# Shaping a nanobody against an Achromobacter phage tail assembly protein

Target sequence: MPKKEIPDELTITLRKTVTLGQGSDAETFTELALREPIVEEVLAFNKESGKDAGDALRKLIAKVSGTPIAVISRIGARDFTTAANYLTSFMGGDEDEAGDEDEETGAGK

Starting nanobody (VHH) sequence: QVQLVESGGGVVQPGRSLRLSCAASGFISRVIIMGWYRQAPGKQRELVASITSRSGLPNYADSVKGRFTISRDNSKNTMYLQMNSLKPEDTAVYYCAKLVFEDGGFKWYWGQGTQVTVSS

Folding the sequences together gives this model.
């Protein structure tokens, strides 16, 4: 069965923007630009996930997006889930389940 | 409901080998990490070995590096732990586990455990 290809990059426009700092030093974050994690980053996630998988994931998102972890902690839950789904697809067997859905091709539903 | 079932535990002499197997009673979707944990009497459960589901990237506790090997056979939906050069310190209940990310959250599936005893 052909497998759905995971995009090399994913840019998420934040539904809820995040501003860090005050005054002239304030920085507003409007998007997350995600890339495929490298082997070292996946290994770090694997090691840390046994203690707290949610914290391990926030750290991974921060690393692959170049975005401060304080920002990641303040994004909306739907945007977090989108980022999480993208990054965990490089680690899990989602394509076996998603591949069955994709093999139905004409469903589009 | 899906259950993980370990097998292959037993009593062995130091320096011997055992191979543990972990089978699932059904399909678990969206598994991202699978692995083995152990718990000795009076101690907390600790990681032994884990592997990412898609890319097969293993992580080992320092105490087992070079002696234990995690592997899997996708055709049989089975995960293995090869334990070589066993020591009395390896005596513990061994649990297989799978980490799933679904519905915006993480969930661990655990087996009931299999006893490994290393003694003369």

The site on this phage tail assembly protein spans two helical stretches, roughly V39 to L57 and F80 to M91, and the loop beginning at G92. It mixes nonpolar side chains, such as the target's V42, F45 and M91, with polar ones, such as N46 and T88. The binder meets it with all three binding loops, CDR1, CDR2 and CDR3. Numbering is sequential along each chain, with no antibody scheme applied.

Every structure and binding effect described here is a computational prediction, not a measurement. Each candidate is made from, and compared with, the baseline, meaning the best design so far. Swaps are always in the binder.

## 1. T52→Y and R54→S

With T52→Y and R54→S in CDR2, the candidate is predicted to bind far worse. In the baseline, T52 grazes target V42, N46 and M91, while R54 lies against target F90, M91 and G92 and shares a backbone hydrogen bond with M91. The candidate cannot be placed reliably. Tyrosine may crowd the site, or serine may give up the arginine's packing, so the starting design stays.

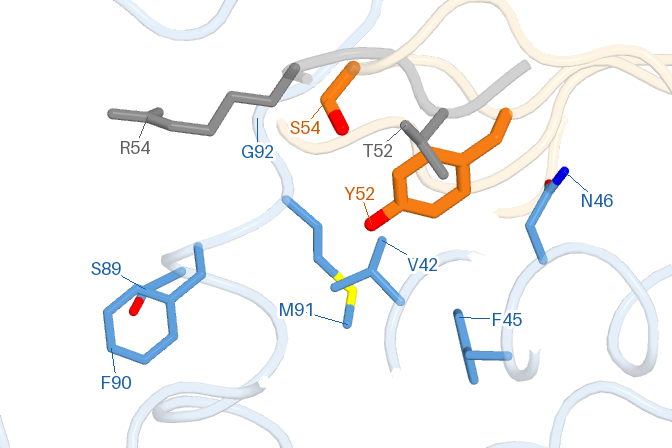
T52→Y and R54→S are shown near target V42, N46 and M91, with old side chains gray, new ones orange and target residues blue. The close-ups each come from a single predicted structure, whose polar contacts are dashed; a bond that most other predictions lack is treated as absent in the text.

## 2. I33→A

Computed binding goes down sharply with I33→A in CDR1. The isoleucine rests on target F45 and N46, and without it no dependable pose emerges. Alanine's methyl group is probably too short to cover that surface. I33 is retained.

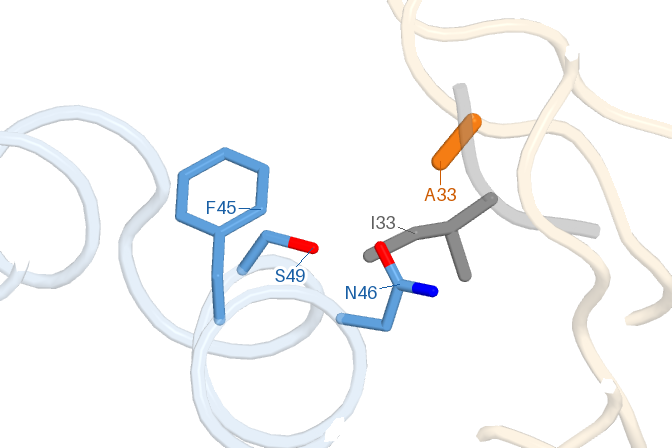
I33→A is shown beside target F45, N46 and S49.

## 3. I33→L and F101→L

Pairing I33→L with F101→L in CDR3 leaves predicted binding about the same. Binder residue 33 keeps target N46 but loses F45, and residue 101 keeps target A84 while trading T88 for N85. As the pose shifts, binder F106 picks up target T88 and binder R54 leaves target F90. Leucine seems to supply enough nonpolar bulk at both positions, but the baseline stands.

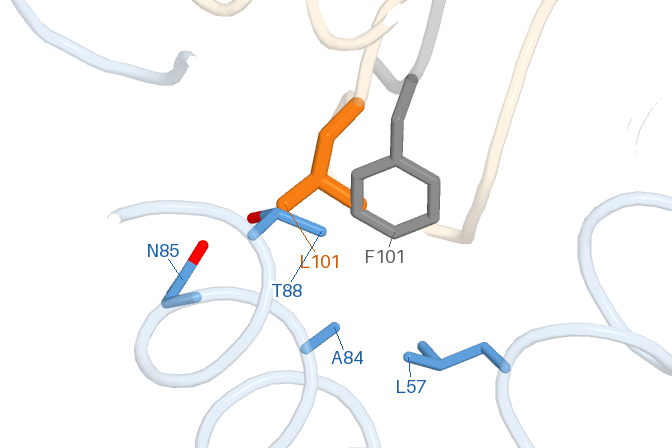
F101→L is shown with target A84, N85 and T88.

## 4. L57→I

The CDR2 swap L57→I is expected to help, and it enters the baseline. Isoleucine preserves the leucine's packing on target V39 and V42 and its backbone hydrogen bond to N46, and it also reaches L43. Elsewhere, binder R30 gains a hydrogen bond to target T88, while binder I32 and R54 lose target F45 and F90, respectively. Branching nearer the backbone may fit this hydrophobic patch better in the present loop.

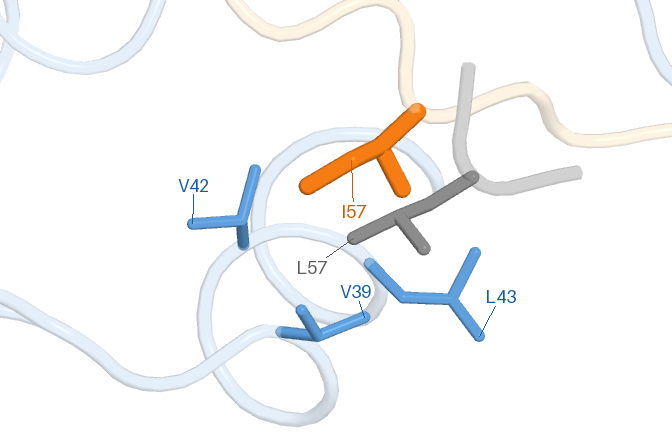
L57→I is shown against target V39, V42 and L43.

## 5. V31→Q and I32→F

Together, V31→Q and I32→F in CDR1 are expected to hurt badly. In the baseline, V31 makes a backbone hydrogen bond with target G93, and I32 sits on target T88 and M91. Both replacements are larger and may not fit so close to the target, though no trustworthy pose is available to show this. Neither is kept.

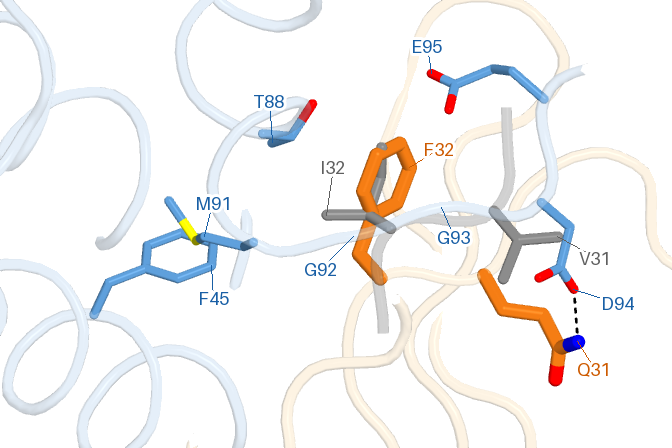
V31→Q and I32→F are shown near target T88, M91 and G93.

## 6. S55→D and I57→L

Computed binding barely moves with S55→D and I57→L in CDR2. Leucine holds the same target partners as isoleucine, including L43. The serine brushes target V42, F90 and M91, whereas aspartate brushes only F90 and finds no evident partner for its charge. The pose shifts, and binder R30 loses its bond to target T88. The baseline keeps S55 and I57.

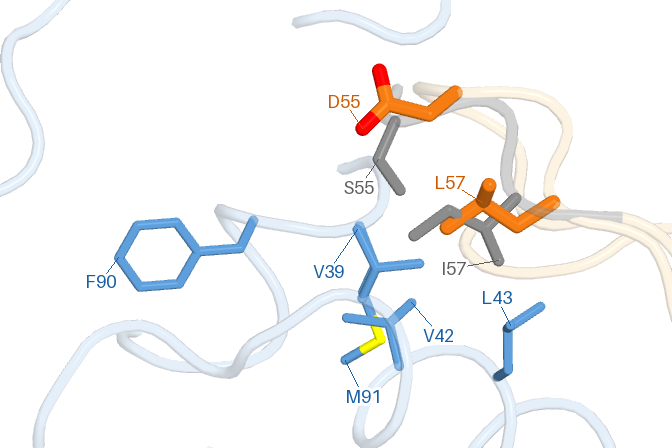
S55→D and I57→L are shown with target V39, V42, L43 and F90.

## 7. F27→N, T52→A and N59→S

A candidate carrying F27→N in CDR1 with T52→A and N59→S in CDR2 is predicted to bind much worse and is dropped. The original residues lean on target D94, N46 and K47, respectively. Every swap shrinks a contacting side chain, so lost packing is plausible, but the pose is too uncertain to tell, and no swap can be blamed alone.

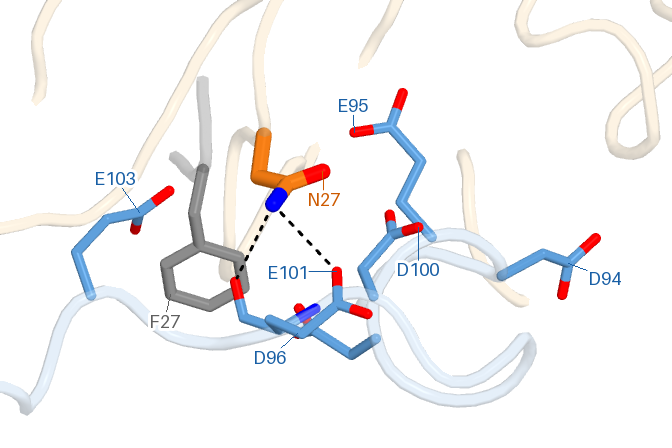
F27→N is shown near target D94, E95 and D96.

## 8. T52→V and P58→A

With T52→V and P58→A in CDR2, computed binding goes up, and both swaps join the baseline. Valine replaces threonine's hydroxyl with a methyl group, extending its packing from target N46 to the nonpolar V42 and M91. Alanine, like the proline, only skims target L43 and N46, though it may relax the backbone.

In the shifted pose, binder I32 and R54 regain target F45 and F90, and binder S50 adds a backbone hydrogen bond to target N46. A better hydrophobic match at position 52 is a reasonable explanation, but the swaps are not tested separately.

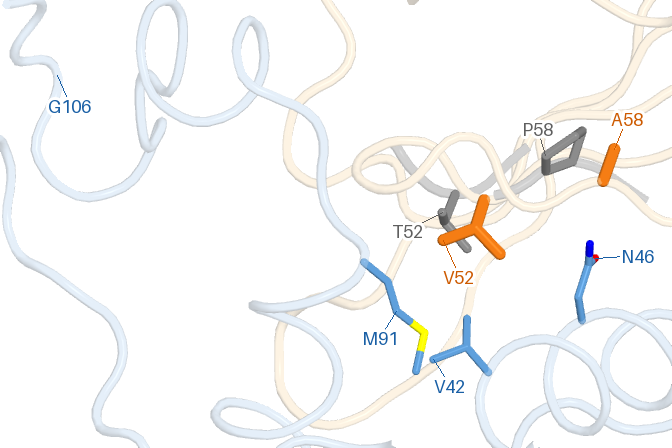
T52→V and P58→A are shown with target V42, N46 and M91.

## 9. V31→Y and F101→M

Combining V31→Y with F101→M sends computed binding steeply down, so the baseline stands. V31 sits at the fringe of target M91, G92 and G93, and F101 covers target A84, N85 and T88. The candidate has no convincing pose. Tyrosine may be too bulky beside the target loop, or flexible methionine may be a poor substitute for the flat ring.

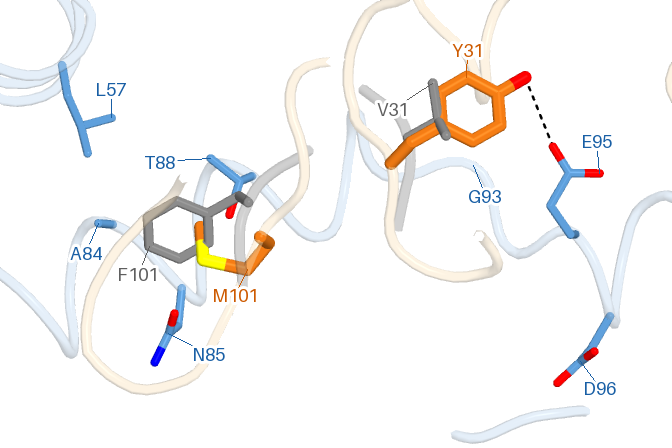
V31→Y and F101→M are shown near target A84, N85, T88 and G93.

## 10. S50→R, I51→V and W108→Y

The swaps S50→R and I51→V in CDR2, with W108→Y in CDR3, are expected to make little difference. Arginine keeps serine's hydrogen bonding to target N46 and extends it to that residue's backbone and to target S49. Binder position 51 stays marginal. Tyrosine exchanges tryptophan's packing on target G50 for a hydrogen bond to the S49 backbone. The new bonds may only repay the cost of removing water from polar groups. None of the swaps is adopted.

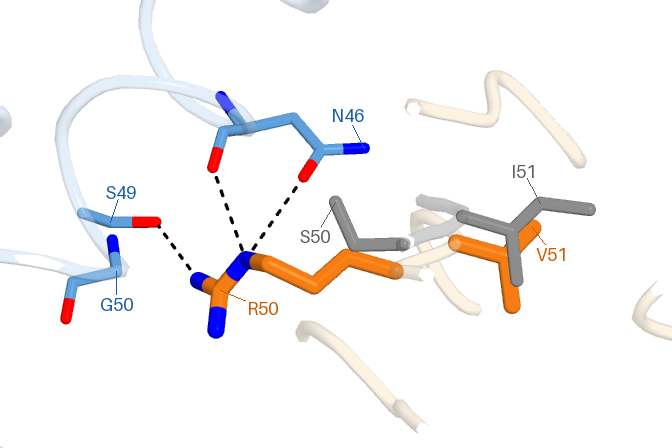
S50→R and I51→V are shown beside target N46, S49 and G50.

## 11. I57→L, G105→S and K107→E

This candidate, with I57→L, G105→S and K107→E, is predicted to bind worse and is set aside. Neither CDR3 position, 105 or 107, has a lasting target contact before or after. Leucine keeps target V39 and V42 but loses L43, and the backbone hydrogen bonds from binder residues 57 and 50 to target N46 disappear. The contacts point toward position 57, although indirect CDR3 effects remain possible.

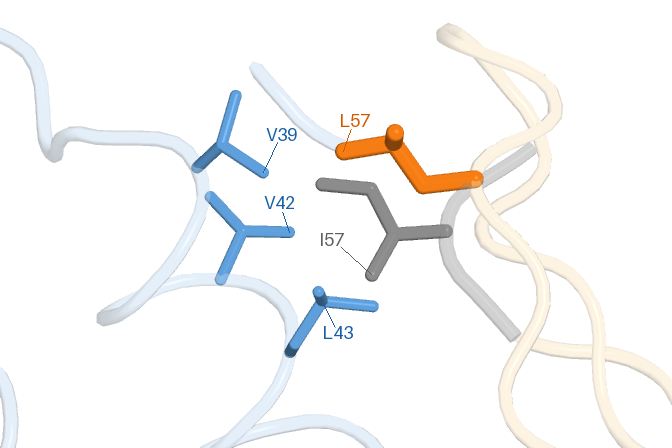
I57→L is shown with target V39, V42 and L43.

## 12. S55→Q and K107→E

Predicted binding holds roughly level with S55→Q and K107→E. Where serine only grazes target V42, the longer glutamine forms a hydrogen bond to the backbone of target F90. Binder residue 107 still has no steady partner. The added bond brings no clear net gain in this pairing, and the baseline is unchanged.

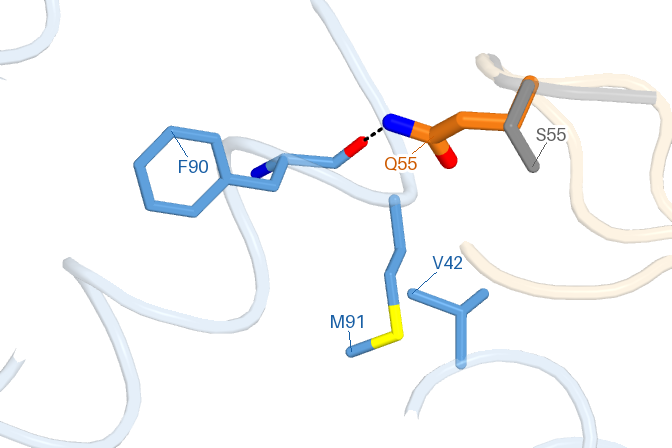
S55→Q is shown near target V42, F90 and M91.

## 13. I57→L

Made alone, I57→L is expected to hurt. As in candidate 11, packing on target L43 goes, along with the backbone bonds from binder residues 57 and 50 to target N46. Binder N59 also trades packing on target K47 for a hydrogen bond to the L43 backbone. In this setting isoleucine appears to seat CDR2 better against the helix, and it stays.

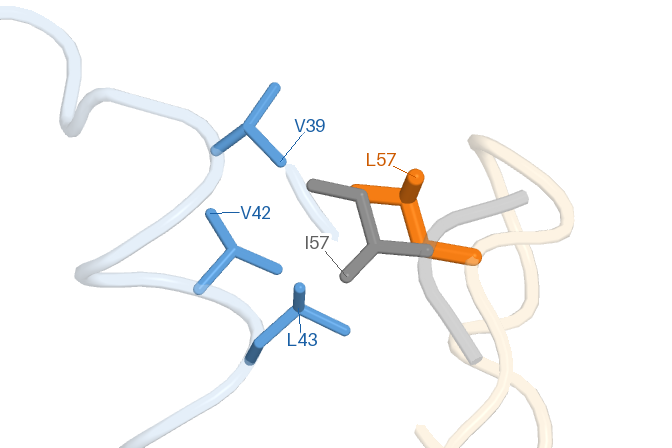
I57→L is shown facing target V39, V42 and L43.

## 14. S55→Q, I57→L and W108→H

With S55→Q, I57→L and W108→H, the candidate is predicted to bind better and becomes the baseline. Glutamine again bonds to the target F90 backbone. This time leucine retains target V39, V42 and L43 and the backbone bond to N46. Histidine gives up tryptophan's contact with target G50 and finds no steady replacement. Binder I32 and F101 lose target F45 and T88, respectively, and binder S53 loses its backbone bond with target M91.

These contacts do not readily explain the gain, and no single swap can claim it. Comparison with candidate 13 suggests that leucine's fit depends on the residues that accompany it.

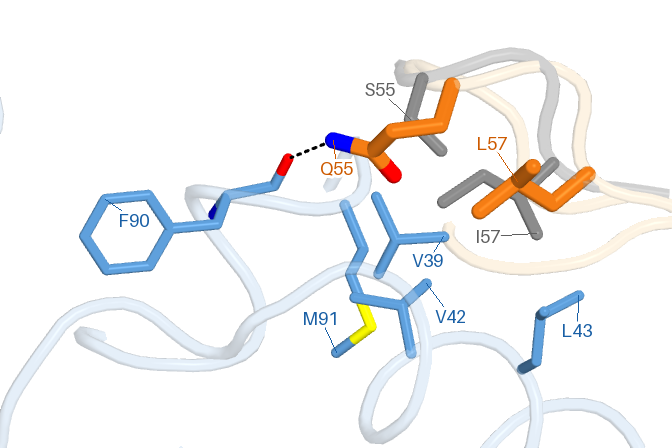
S55→Q and I57→L are shown with target V39, V42, L43 and F90.

## 15. V31→L

The single CDR1 swap V31→L drives computed binding far down. Valine lightly touches target M91, G92 and G93. With leucine, a backbone hydrogen bond forms to G93, and binder F101 regains target T88, so the contacts do not account for the loss. Taken with candidates 5 and 9, the result suggests that position 31 tolerates larger side chains poorly. Valine remains.

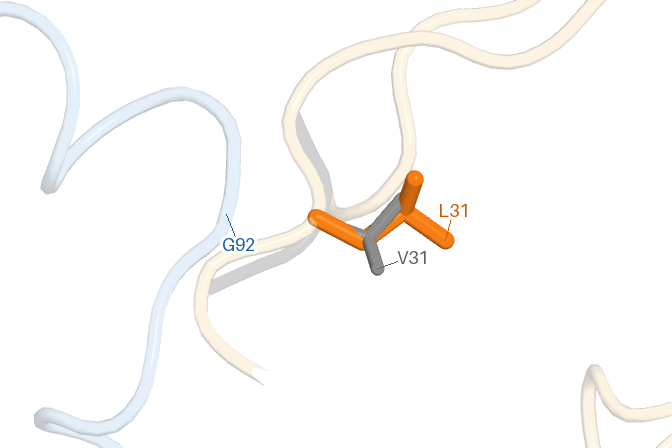
V31→L is shown next to target G92.

## 16. S50→P, N59→S and F106→V

Introducing S50→P, N59→S and F106→V is expected to hurt severely, and the baseline stands. S50 hydrogen-bonds to target N46, N59 rests on target K47, and F106 spans target F45, A53, G54 and L57. No reliable pose results. Proline has neither a hydroxyl nor a backbone NH to donate, serine shortens the reach of position 59, and valine covers less than a phenyl ring. Any of these could contribute.

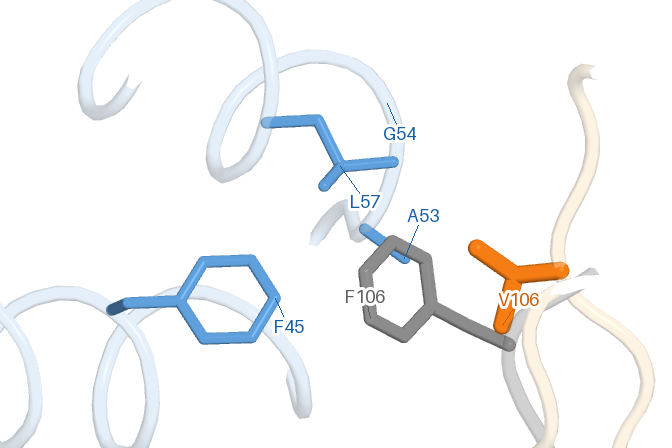
F106→V is shown among target F45, A53, G54 and L57.

## 17. I28→T, Q55→L and H108→Y

After I28→T, Q55→L and H108→Y, the candidate is predicted to bind far worse and is discarded. Position 28 in CDR1 has no stable target contact either way. Leucine replaces glutamine's bond to the target F90 backbone with packing on V42, and tyrosine bonds to the target S49 backbone. The pose shifts, bringing binder R30 against target N85, T88 and S89. Losing the polar side chain at 55 may matter, but the combined swaps leave the cause open.

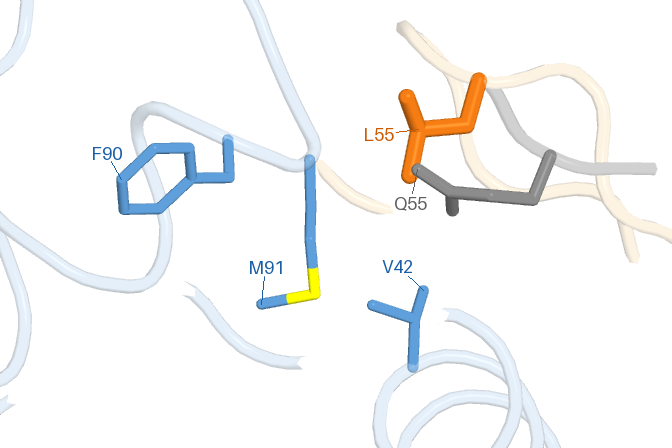
Q55→L is shown near target V42, F90 and M91.

## The resulting design

Candidate 14 is the best overall, with this sequence: QVQLVESGGGVVQPGRSLRLSCAASGFISRVIIMGWYRQAPGKQRELVASIVSRQGLANYADSVKGRFTISRDNSKNTMYLQMNSLKPEDTAVYYCAKLVFEDGGFKHYWGQGTQVTVSS

It differs from the start by T52→V, S55→Q, P58→A and W108→H, with position 57 back at leucine. It is predicted to bind far better than the starting design, and its interface is modelled with confidence.

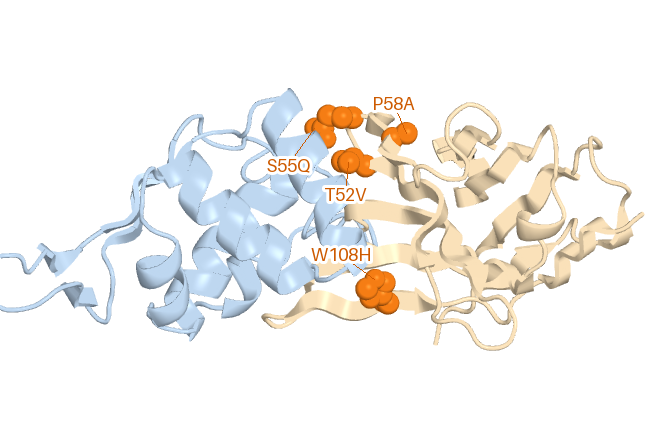
The whole final complex is shown with the target pale blue, the binder pale orange and the side chains that differ from the start as orange spheres.

## What this target wants from a binder

The predictions favor a CDR2 that combines aliphatic packing with hydrogen bonds. Valine at binder position 52, introduced together with alanine at 58, meets target V42, N46 and M91. Position 57 takes isoleucine or leucine, depending on which preserves contact with target L43 and the backbone bond to N46. Binder S50 also bonds to target N46, while binder R54 and Q55 engage the target backbone at M91 and F90, and binder N59 rests on target K47.

In the other loops, the predictions favor substantial nonpolar side chains: I32 on target T88 and M91, I33 on target F45 and N46, F101 on target A84 and N85, and F106 across target F45, A53, G54 and L57. A large aromatic residue at binder position 108 appears dispensable.

The clearest things to avoid in the binder are trimming position 33 to alanine and enlarging position 31. Evidence from combined swaps also cautions against tyrosine or alanine at 52, proline at 50, leucine at 55 and a smaller residue at 106. Extra hydrogen bonds do not by themselves ensure better predicted binding, so each swap needs judging in the sequence that will carry it.